The target was a thiol-disulfide isomerase/thioredoxin with this sequence: MKNLFLIAVLMMGITGLAQDELPSIELTTLEGSTVNLQNVGQEDGVTIVSLWATWCVPCLKELDAISEVYDDWQDETNVDLVAISIDDSRTVKRVKPLINGKSWDYTILLDTNNDVKRALGAATVPLTLLVKDGKIVYRHSGYSPGAENELYEKVQKFSK

The starting design was a minibinder of 77 residues: SLREYVERRYEKLREYFKNDMELFEEFKKLFFKVYEEYKKYEDELEYEDILMLILTEAYSESKDELDAEKMLRIIFQ

Modelled complex:
């Protein structure tokens, strides 16, 4: 009899390990339009969600490295990338000038209030997620040169 | 002026490059090439914001193995 209660308690605790969905959070584009984070995934493919900031050098290295191969990745897998800036009200004015100086083809969204950073538990940036069918299927914190190759292996895996 | 500010801040990076005067001058050329792209924001951004943008883009375009976090710390001290 006690084993059934222990199993139920463990099963309730284990359900917290299920795939996470993107939270419902309003974000803005560089043009001032609104987009809900819950809707950034695509119907037929994997979406990379990257949390970054203008002051985050490892973030810039990662996004620059991906930009060199991004067209190939998209042609091979239909992947897209949504880059969400966590720059707050003190630094968000840097975002558009930085983007104008880059050759990134990413969707850029602003998390100026850090609601996305908090909801995703992003203690540090960069934080990289893969989203498939509205669910987070992969999560990685940090960047070192070459790590985008492992990210692409995951993109390919989930693009099947 | 923005130019004078940026020039003073770049001189602080002499501490980072120390004995590598060739690399200091090579990076300076890249840094001020990027400055020319960002000087149009002089009336829209604080000078410190522009300095951050110049350094991070020049770093990203450099082929050399540099320590951006250390350079940021030095140039803003």
């Amino acid at each position: 009899m006690k084993n059934l209660f222990l199993i139920a308690v463990l099963m309730m605790g284990i359900t917290g390990l299920a795939q996470d969905e993107l939270p419902s959070i309003e974000l803005t584009t560089l043009e001032g339009s609104t987009v809900n984070l819950q809707n950034v995934g695509q119907e037929d493919g994997v979406t990379i969600v990257s949390l970054w900031a203008t002051w985050c050098v490892p973030c810039l290295k990662e996004l620059d490295a991906i930009s060199e191969v991004y067209d190939d990745w998209q042609d091979e897998t239909n992947v897209d990338l949504v880059a969400i800036s966590i720059d707050d009200s003190r630094t968000v004015k840097r975002v558009k000038p930085l983007i104008n100086g880059k050759s990134w083809d990413y969707t850029i969204l602003l998390d100026t209030n850090n609601d996305v950073k908090r909801a995703l538990g992003a203690a540090t940036v960069p934080l990289t997620l893969l989203v498939k069918d509205g669910k987070i299927v992969y999560r990685h914190s940090g960047y070192s040169p070459g790590a985008e190759n492992e990210l692409y292996e995951k993109v390919q895996k989930f693009s099947k | 002026s923005l130019r004078e500010y940026v020039e003073r801040r770049y001189e602080k990076l002499r501490e980072y490059f120390k004995n590598d005067m060739e690399l200091f001058e090579e990076f300076k050329k890249l840094f001020f090439k990027v400055y020319e792209e960002y000087k149009k924001y002089e009336d829209e951004l604080e000078y410190e914001d522009i300095l951050m943008l110049i350094l991070t883009e020049a770093y990203s375009e450099s082929k050399d193995e540099l320590d951006a976090e250390k350079m940021l710390r030095i140039i803003f001290q």

The site spanned two helical stretches of the target. On one, the binder's Tyr38, Tyr41 and Leu45 gathered around target Pro97, with Tyr41 also hydrogen bonding to target Asn100. Nearby, binder Leu53 rested on target Leu98, while target Arg94 lay against binder Met52 and formed a salt bridge with binder Asp49. On the other stretch, the binder's Thr56, Tyr59, Ser60 and Ala68 met a patch made of the target's Val57, Leu60, Lys61 and Asp64.

All structures and outcomes described here were computed, and none came from an experiment. Each candidate was compared with its parent, the best design up to that point.

The first candidate changed binder Leu45 to Arg, which, going by the prediction, probably left the binder holding the target less tightly. From its loop, the leucine had packed against target Lys93 and Pro97. The arginine only grazed target Asn100 and Gly101, and the binder sat in a different pose. A positive charge may have been a poor substitute for a nonpolar group beside a proline ring and a lysine. The edit was dropped.

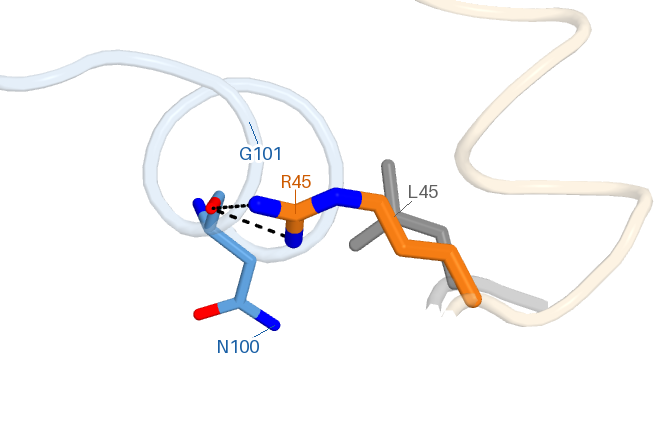
Leu45 to Arg near target Asn100 and Gly101, with the old binder laid onto the new pose, the old side chain in gray, the new one in orange and target residues in blue. Throughout, dashed lines are the polar contacts of just the one model drawn; only those that persist from model to model count as bonds in the text.

Changing binder Ser62 to Asn seemed to leave predicted affinity about where it was. This loop serine had made no lasting contact with the target, and the asparagine merely brushed target Lys61. Exchanging small polar residues at the rim apparently mattered little, and the parent stayed.

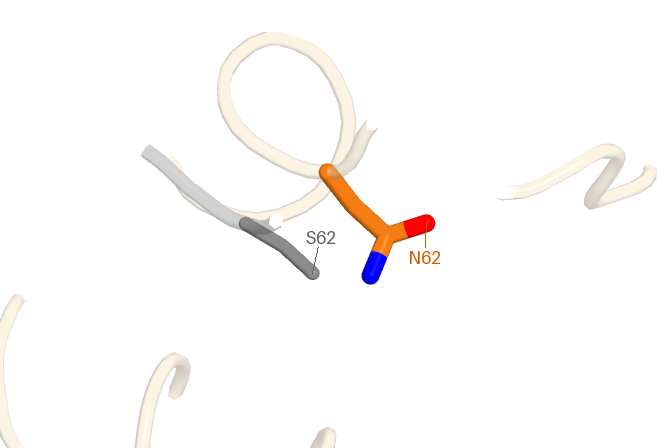
Ser62 to Asn, with no target residue close enough to be drawn.

The next candidate combined two binder edits, Leu45 to Gln and Ala68 to Met, and there was reason to expect much weaker binding. In the parent, Leu45 had lain against target Lys93 and Pro97, and Ala68, in the fourth helix, against target Val57. The candidate could not be placed on the target with confidence, so its contacts could not be read and neither edit could be blamed alone. Both were discarded.

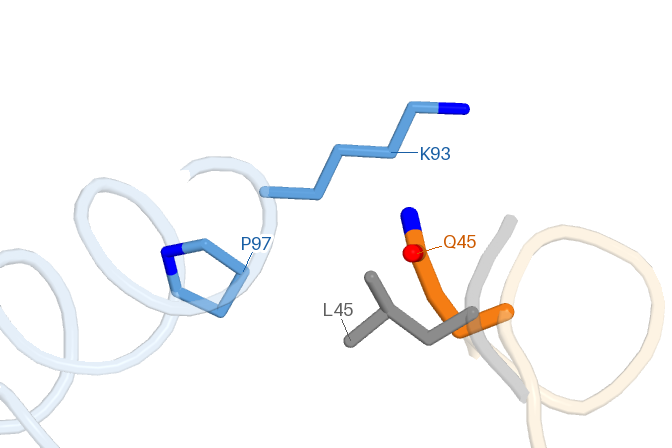
Leu45 to Gln, with the candidate laid onto the parent's pose beside target Lys93 and Pro97.

With binder Ser60 changed to Asn, one would have expected weaker binding than the parent's. The serine, in the third helix, had hydrogen bonded to target Asp64. Asparagine lost that bond and made only glancing contact with target Val57, Leu60 and Lys61. An amide can donate hydrogen bonds too, but its reach and geometry perhaps fitted less well than a short hydroxyl. Serine was retained.

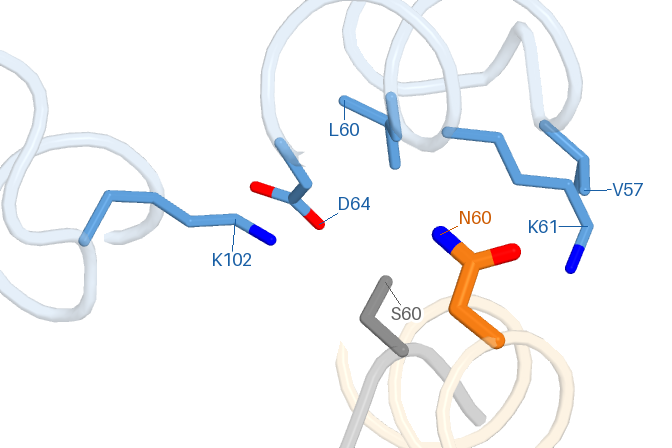
Ser60 to Asn among target Val57, Leu60, Lys61, Asp64 and Lys102.

Editing binder Thr56 to Ile probably loosened the modelled hold on the target. The threonine, also in the third helix, had rested on target Leu60. The binder now adopted another pose, with the isoleucine against target Arg94, Pro97 and Leu98 across the site. Nonpolar contacts gained by repositioning the binder apparently did not repay the loss of the original fit, and the edit was set aside.

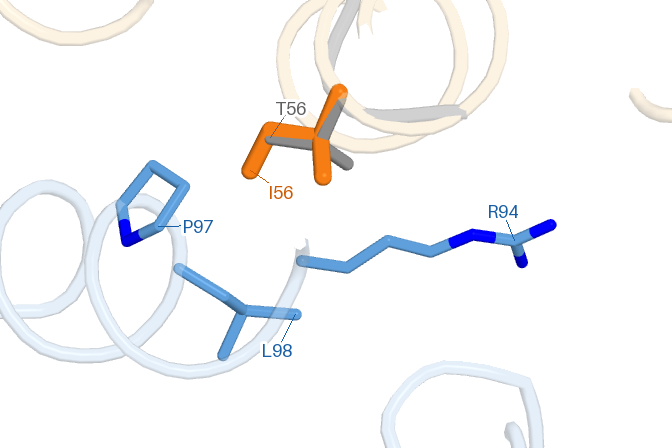
Thr56 to Ile beside target Arg94, Pro97 and Leu98, with the old binder laid onto the new pose.

Binder Glu37 to Lys appeared to leave predicted affinity far higher. The glutamate, in the second helix, had had no steady partner, whereas the lysine lay against target Gly101 and hydrogen bonded to its backbone. Glycine leaves its backbone accessible, which plausibly suited a long side chain tipped with a donor. Elsewhere, binder Tyr38 gained contact with target Leu98 and binder Thr56 with target Trp55, while binder Tyr59 stopped packing against target Lys61 and binder Ser60 lost its bond to target Asp64. This candidate became the parent.

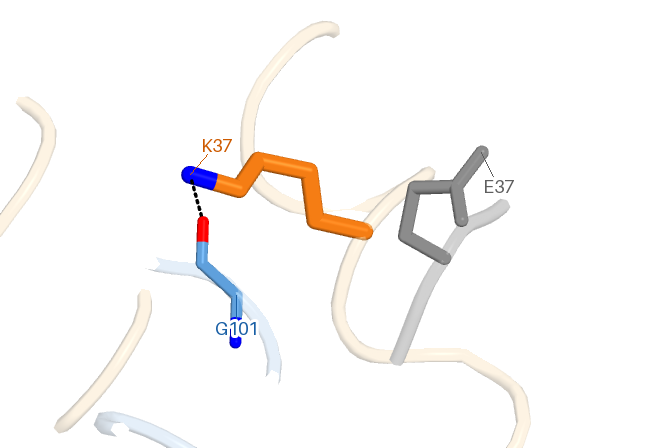
Glu37 to Lys next to target Gly101.

There was reason to expect that binder Leu53 to Trp made binding much weaker. The leucine had reached from the third helix to target Arg94 and Leu98, and with tryptophan no reliable pose emerged. The large, rigid indole may not have fitted a space that accommodated leucine. The parent was unchanged.

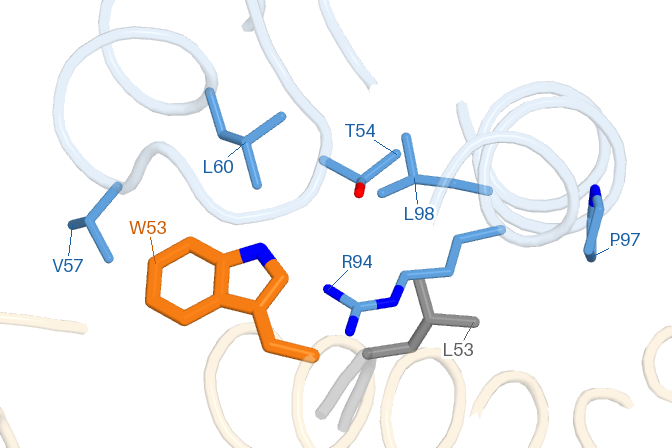
Leu53 to Trp, shown with target residues including Arg94, Pro97 and Leu98.

One would have expected the candidate carrying binder Thr56 to Gln to bind far more weakly than the parent. Here the threonine had touched target Trp55 and Val57. Glutamine instead hydrogen bonded to the backbone of target Thr54 and leaned on target Leu60, while binder Tyr38 lost contact with target Leu98. Stripping water from an amide in these largely nonpolar surroundings may have cost more than the new bond returned. The edit was not kept.

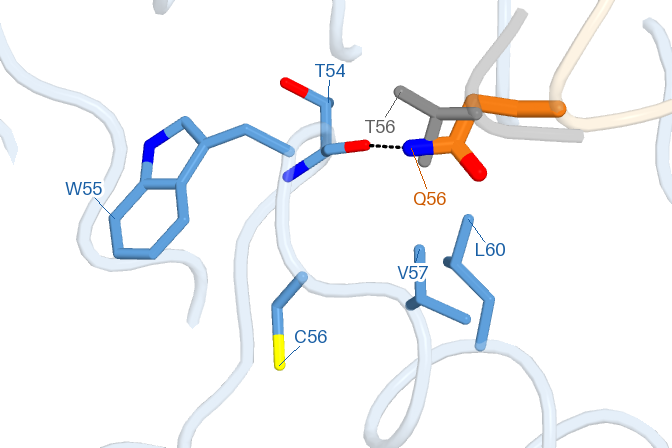
Thr56 to Gln with target Thr54, Trp55, Cys56, Val57 and Leu60.

Changing binder Tyr38 to Arg probably left the binder much less tightly bound, as modelled. The tyrosine, in the second helix, had covered target Pro97 and Leu98, whereas arginine offered a hydrogen bond to the backbone of that proline. The pose shifted, parting binder Lys37 from target Gly101 and breaking the bond between binder Tyr41 and target Asn100. New contacts with target Leu60 and Lys61 did not compensate, suggesting that the ring had helped seat its neighbours. Tyrosine stayed.

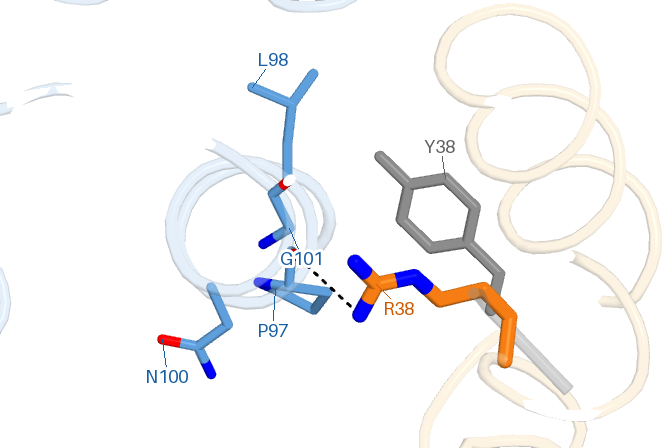
Tyr38 to Arg with target Pro97, Leu98, Asn100 and Gly101.

Binder Leu53 to Ile seemed to lower computed affinity. Isoleucine kept the contact with target Arg94 but lost the one with target Leu98. Gains elsewhere fell short, although binder Tyr38 reached target Gly101 and the binder's Glu57 and Glu61 engaged target Lys102, Glu61 through a salt bridge. Isoleucine matches leucine in size but branches closer to the backbone, so shape likely mattered here as well as bulk. Leucine remained.

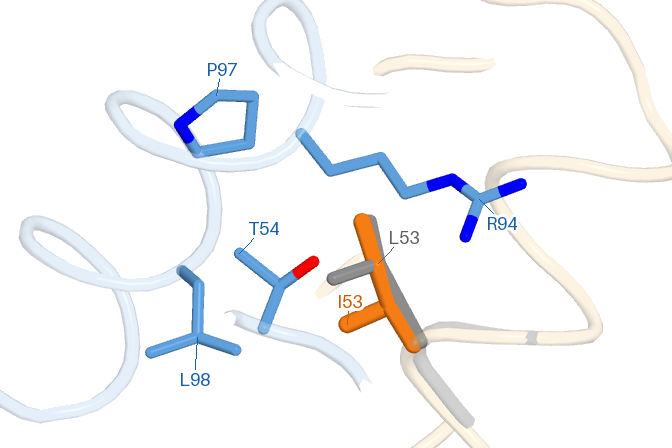
Leu53 to Ile with target Thr54, Arg94, Pro97 and Leu98.

For binder Tyr38 to Asn, there were grounds to expect far weaker binding. The tyrosine had lain over target Pro97 and Leu98, and without it the candidate had no dependable placement. Both a long and a short polar replacement had now fared badly, pointing to a need for the ring's broad nonpolar face. The parent was retained.

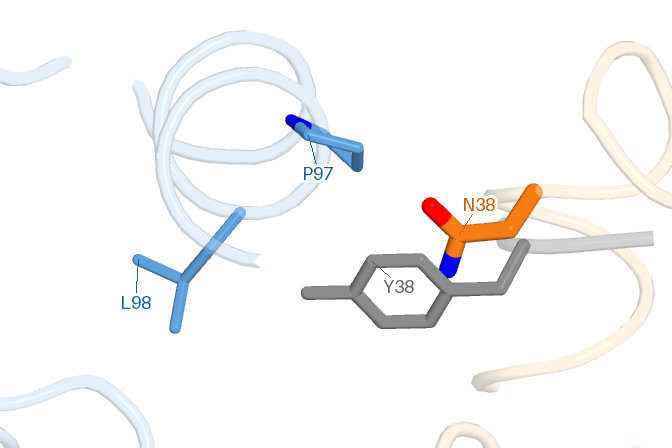
Tyr38 to Asn, with the candidate laid onto the parent's pose beside target Pro97 and Leu98.

With binder Glu57 changed to His, one would have expected tighter binding than the parent's. The glutamate, in the third helix, had only skimmed target Leu60 and Lys102, while histidine settled against target Gly101 and Lys102. A flat ring may have served this surface better than a charge that scarcely engaged it. Binder Tyr38 also gained target Gly101, binder Tyr59 returned to target Lys61, and binder Ser60 recovered its bond to target Asp64. In exchange, binder Lys37 let go of target Gly101, and binder Thr56 of target Trp55. The new parent carried both Lys37 and His57.

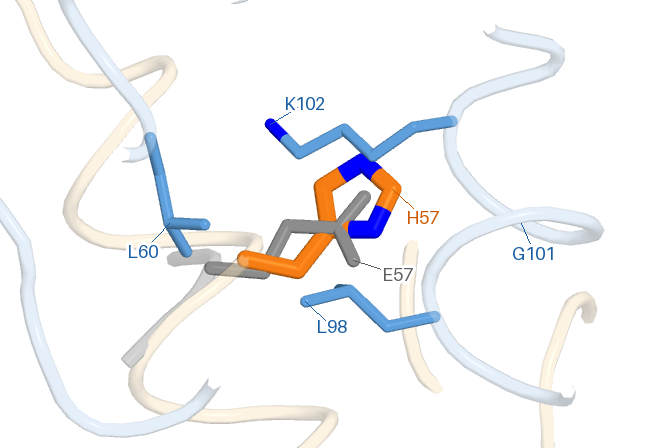
Glu57 to His with target Leu60, Leu98, Gly101 and Lys102.

Binder Leu72 to Ile probably left modelled binding about as tight as before. Neither side chain at this position in the fourth helix made sustained contact with the target, consistent with a conservative exchange outside the interface. The parent stood.

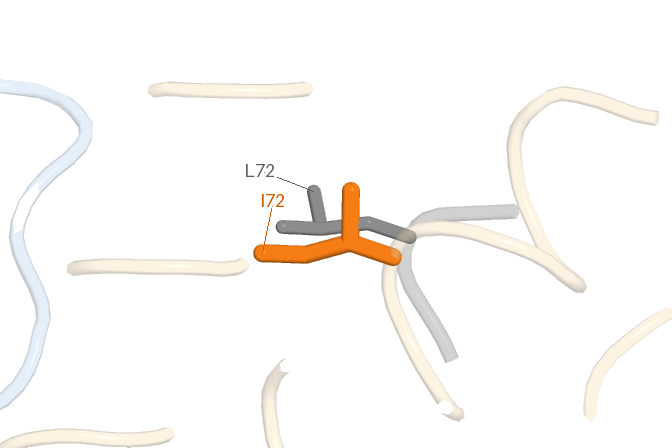
Leu72 to Ile, with no target residue near enough to appear.

Pairing binder Tyr59 to Ile with Leu72 to Ile seemed to raise predicted affinity. Tyr59, in the third helix, had contacted target Val57 and Lys61. Its replacement kept only the valine, and binder Met52 gained contact with target Trp55. Binder position 72 still had no steady partner, and its edit alone had made little difference, so the gain most likely came from Ile59. A compact aliphatic group may have suited the valine and let the helix settle toward the tryptophan. Both edits were carried forward.

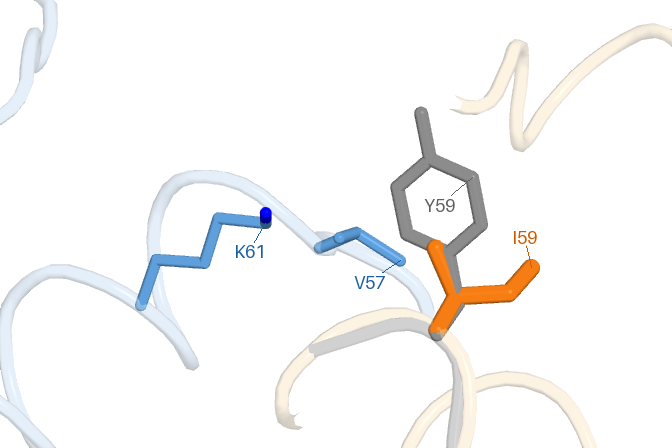
Tyr59 to Ile with target Val57 and Lys61.

There was reason to expect that binder Tyr10 to Val made binding neither appreciably stronger nor weaker. This position in the first helix had no regular contact with the target before or after, which may explain why losing a ring mattered so little. The edit was not adopted.

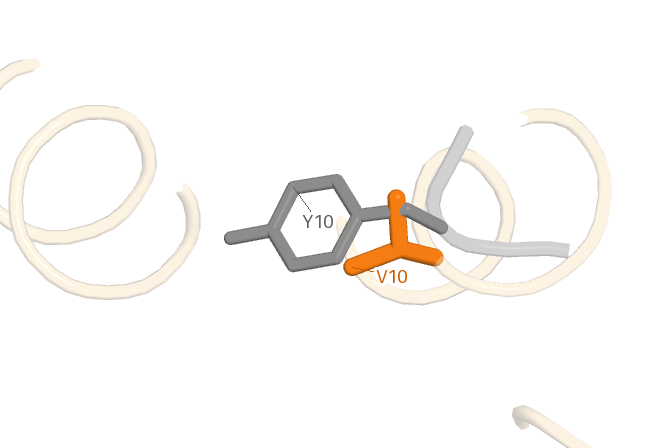
Tyr10 to Val, with no target residue within drawing distance.

One would have expected the candidate with binder Tyr47 changed to Arg to bind about as tightly as the parent. Although the third helix supplied much of the interface, neither residue at this position on it engaged the target steadily. The added charge apparently found no partner there, and tyrosine was kept.

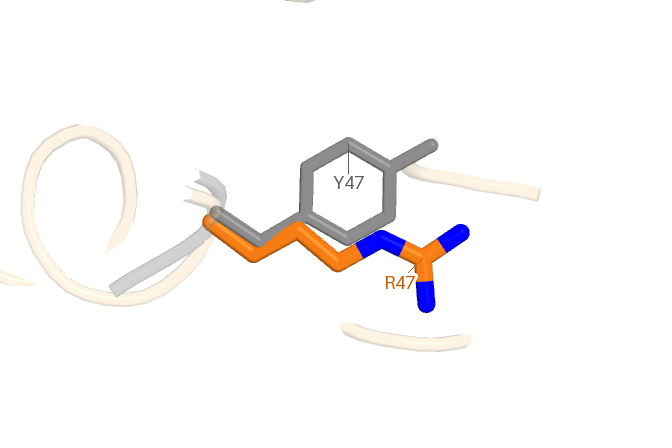
Tyr47 to Arg, with no target residue close enough to show.

Editing binder Thr56 to Met probably left the computed grip on the target about the same. In this parent, threonine had hydrogen bonded to the backbone of target Thr54 and touched target Val57. Methionine lay against target Trp55 instead, and binder Leu53 gained target Pro97. Being flexible and nonpolar, it may have managed an even trade where branched isoleucine and polar glutamine had not, though each was tried in a different parent. Threonine stayed.

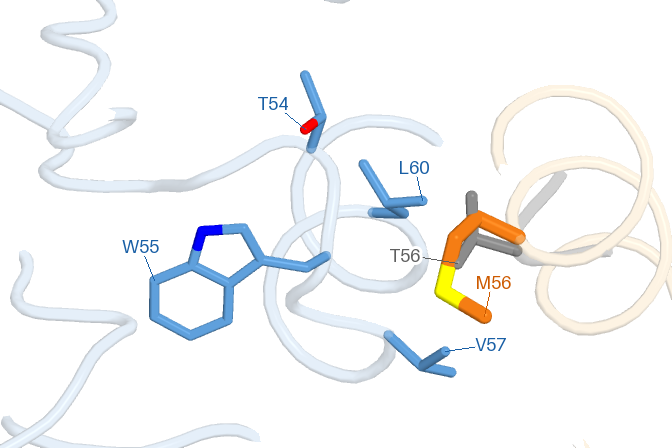
Thr56 to Met with target Thr54, Trp55, Val57 and Leu60.

Binder Ala68 to Thr appeared to leave predicted affinity roughly where it was. Both residues rested on target Val57, so the slightly larger side chain seemed to be accommodated without adding anything useful. The parent was kept.

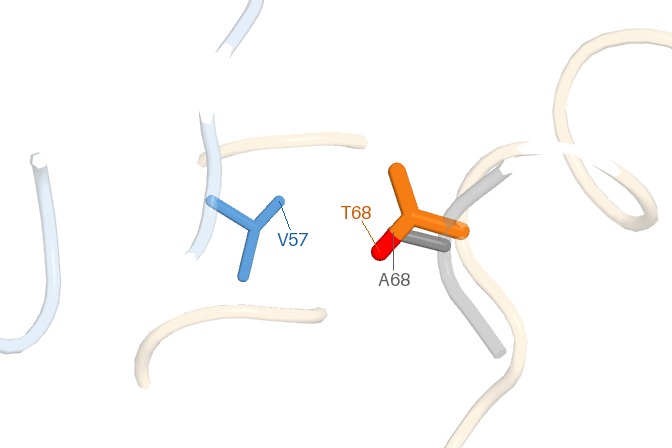
Ala68 to Thr beside target Val57.

The best design overall carried Glu37 to Lys, Glu57 to His, Tyr59 to Ile and Leu72 to Ile. It was predicted to bind far better than the starting design, through a confidently modelled interface, and had this sequence: SLREYVERRYEKLREYFKNDMELFEEFKKLFFKVYEKYKKYEDELEYEDILMLILTHAISESKDELDAEKMIRIIFQ

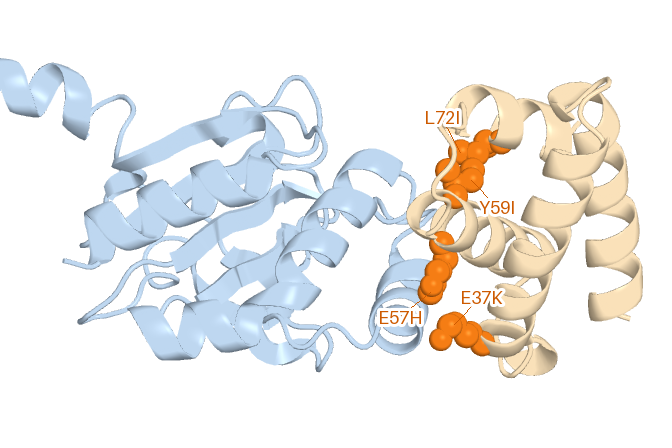
The whole final complex, with the target in pale blue, the binder in pale orange and side chains that differ from the start as orange spheres.

Taken together, the predictions favored well-fitted nonpolar side chains along the target helix bearing Pro97 and Leu98. On the binder, that meant an aromatic ring at position 38 and leucines at 45 and 53. Around them, binder Tyr41 hydrogen bonded to target Asn100, binder Asp49 paired with target Arg94, and binder Met52 touched target Trp55 and Arg94, although those three binder positions were never varied. Near target Gly101 and Lys102, the predictions preferred lysine at binder position 37 and histidine at 57 over glutamates. The lysine's direct contact did not persist, so removing a negative charge may have been part of its benefit.

On the target's Val57 side, the predictions favored isoleucine over tyrosine at binder position 59 and serine over asparagine at 60, the serine ending up against target Leu60 and hydrogen bonded to target Lys102. They accepted threonine or methionine at binder position 56, and alanine or threonine at 68. They disfavored arginine or asparagine at 38, arginine at 45, a bulkier or differently branched residue at 53, and isoleucine or glutamine at 56. On this target, a new hydrogen bond was no assurance of better predicted binding when it came at the expense of existing nonpolar packing.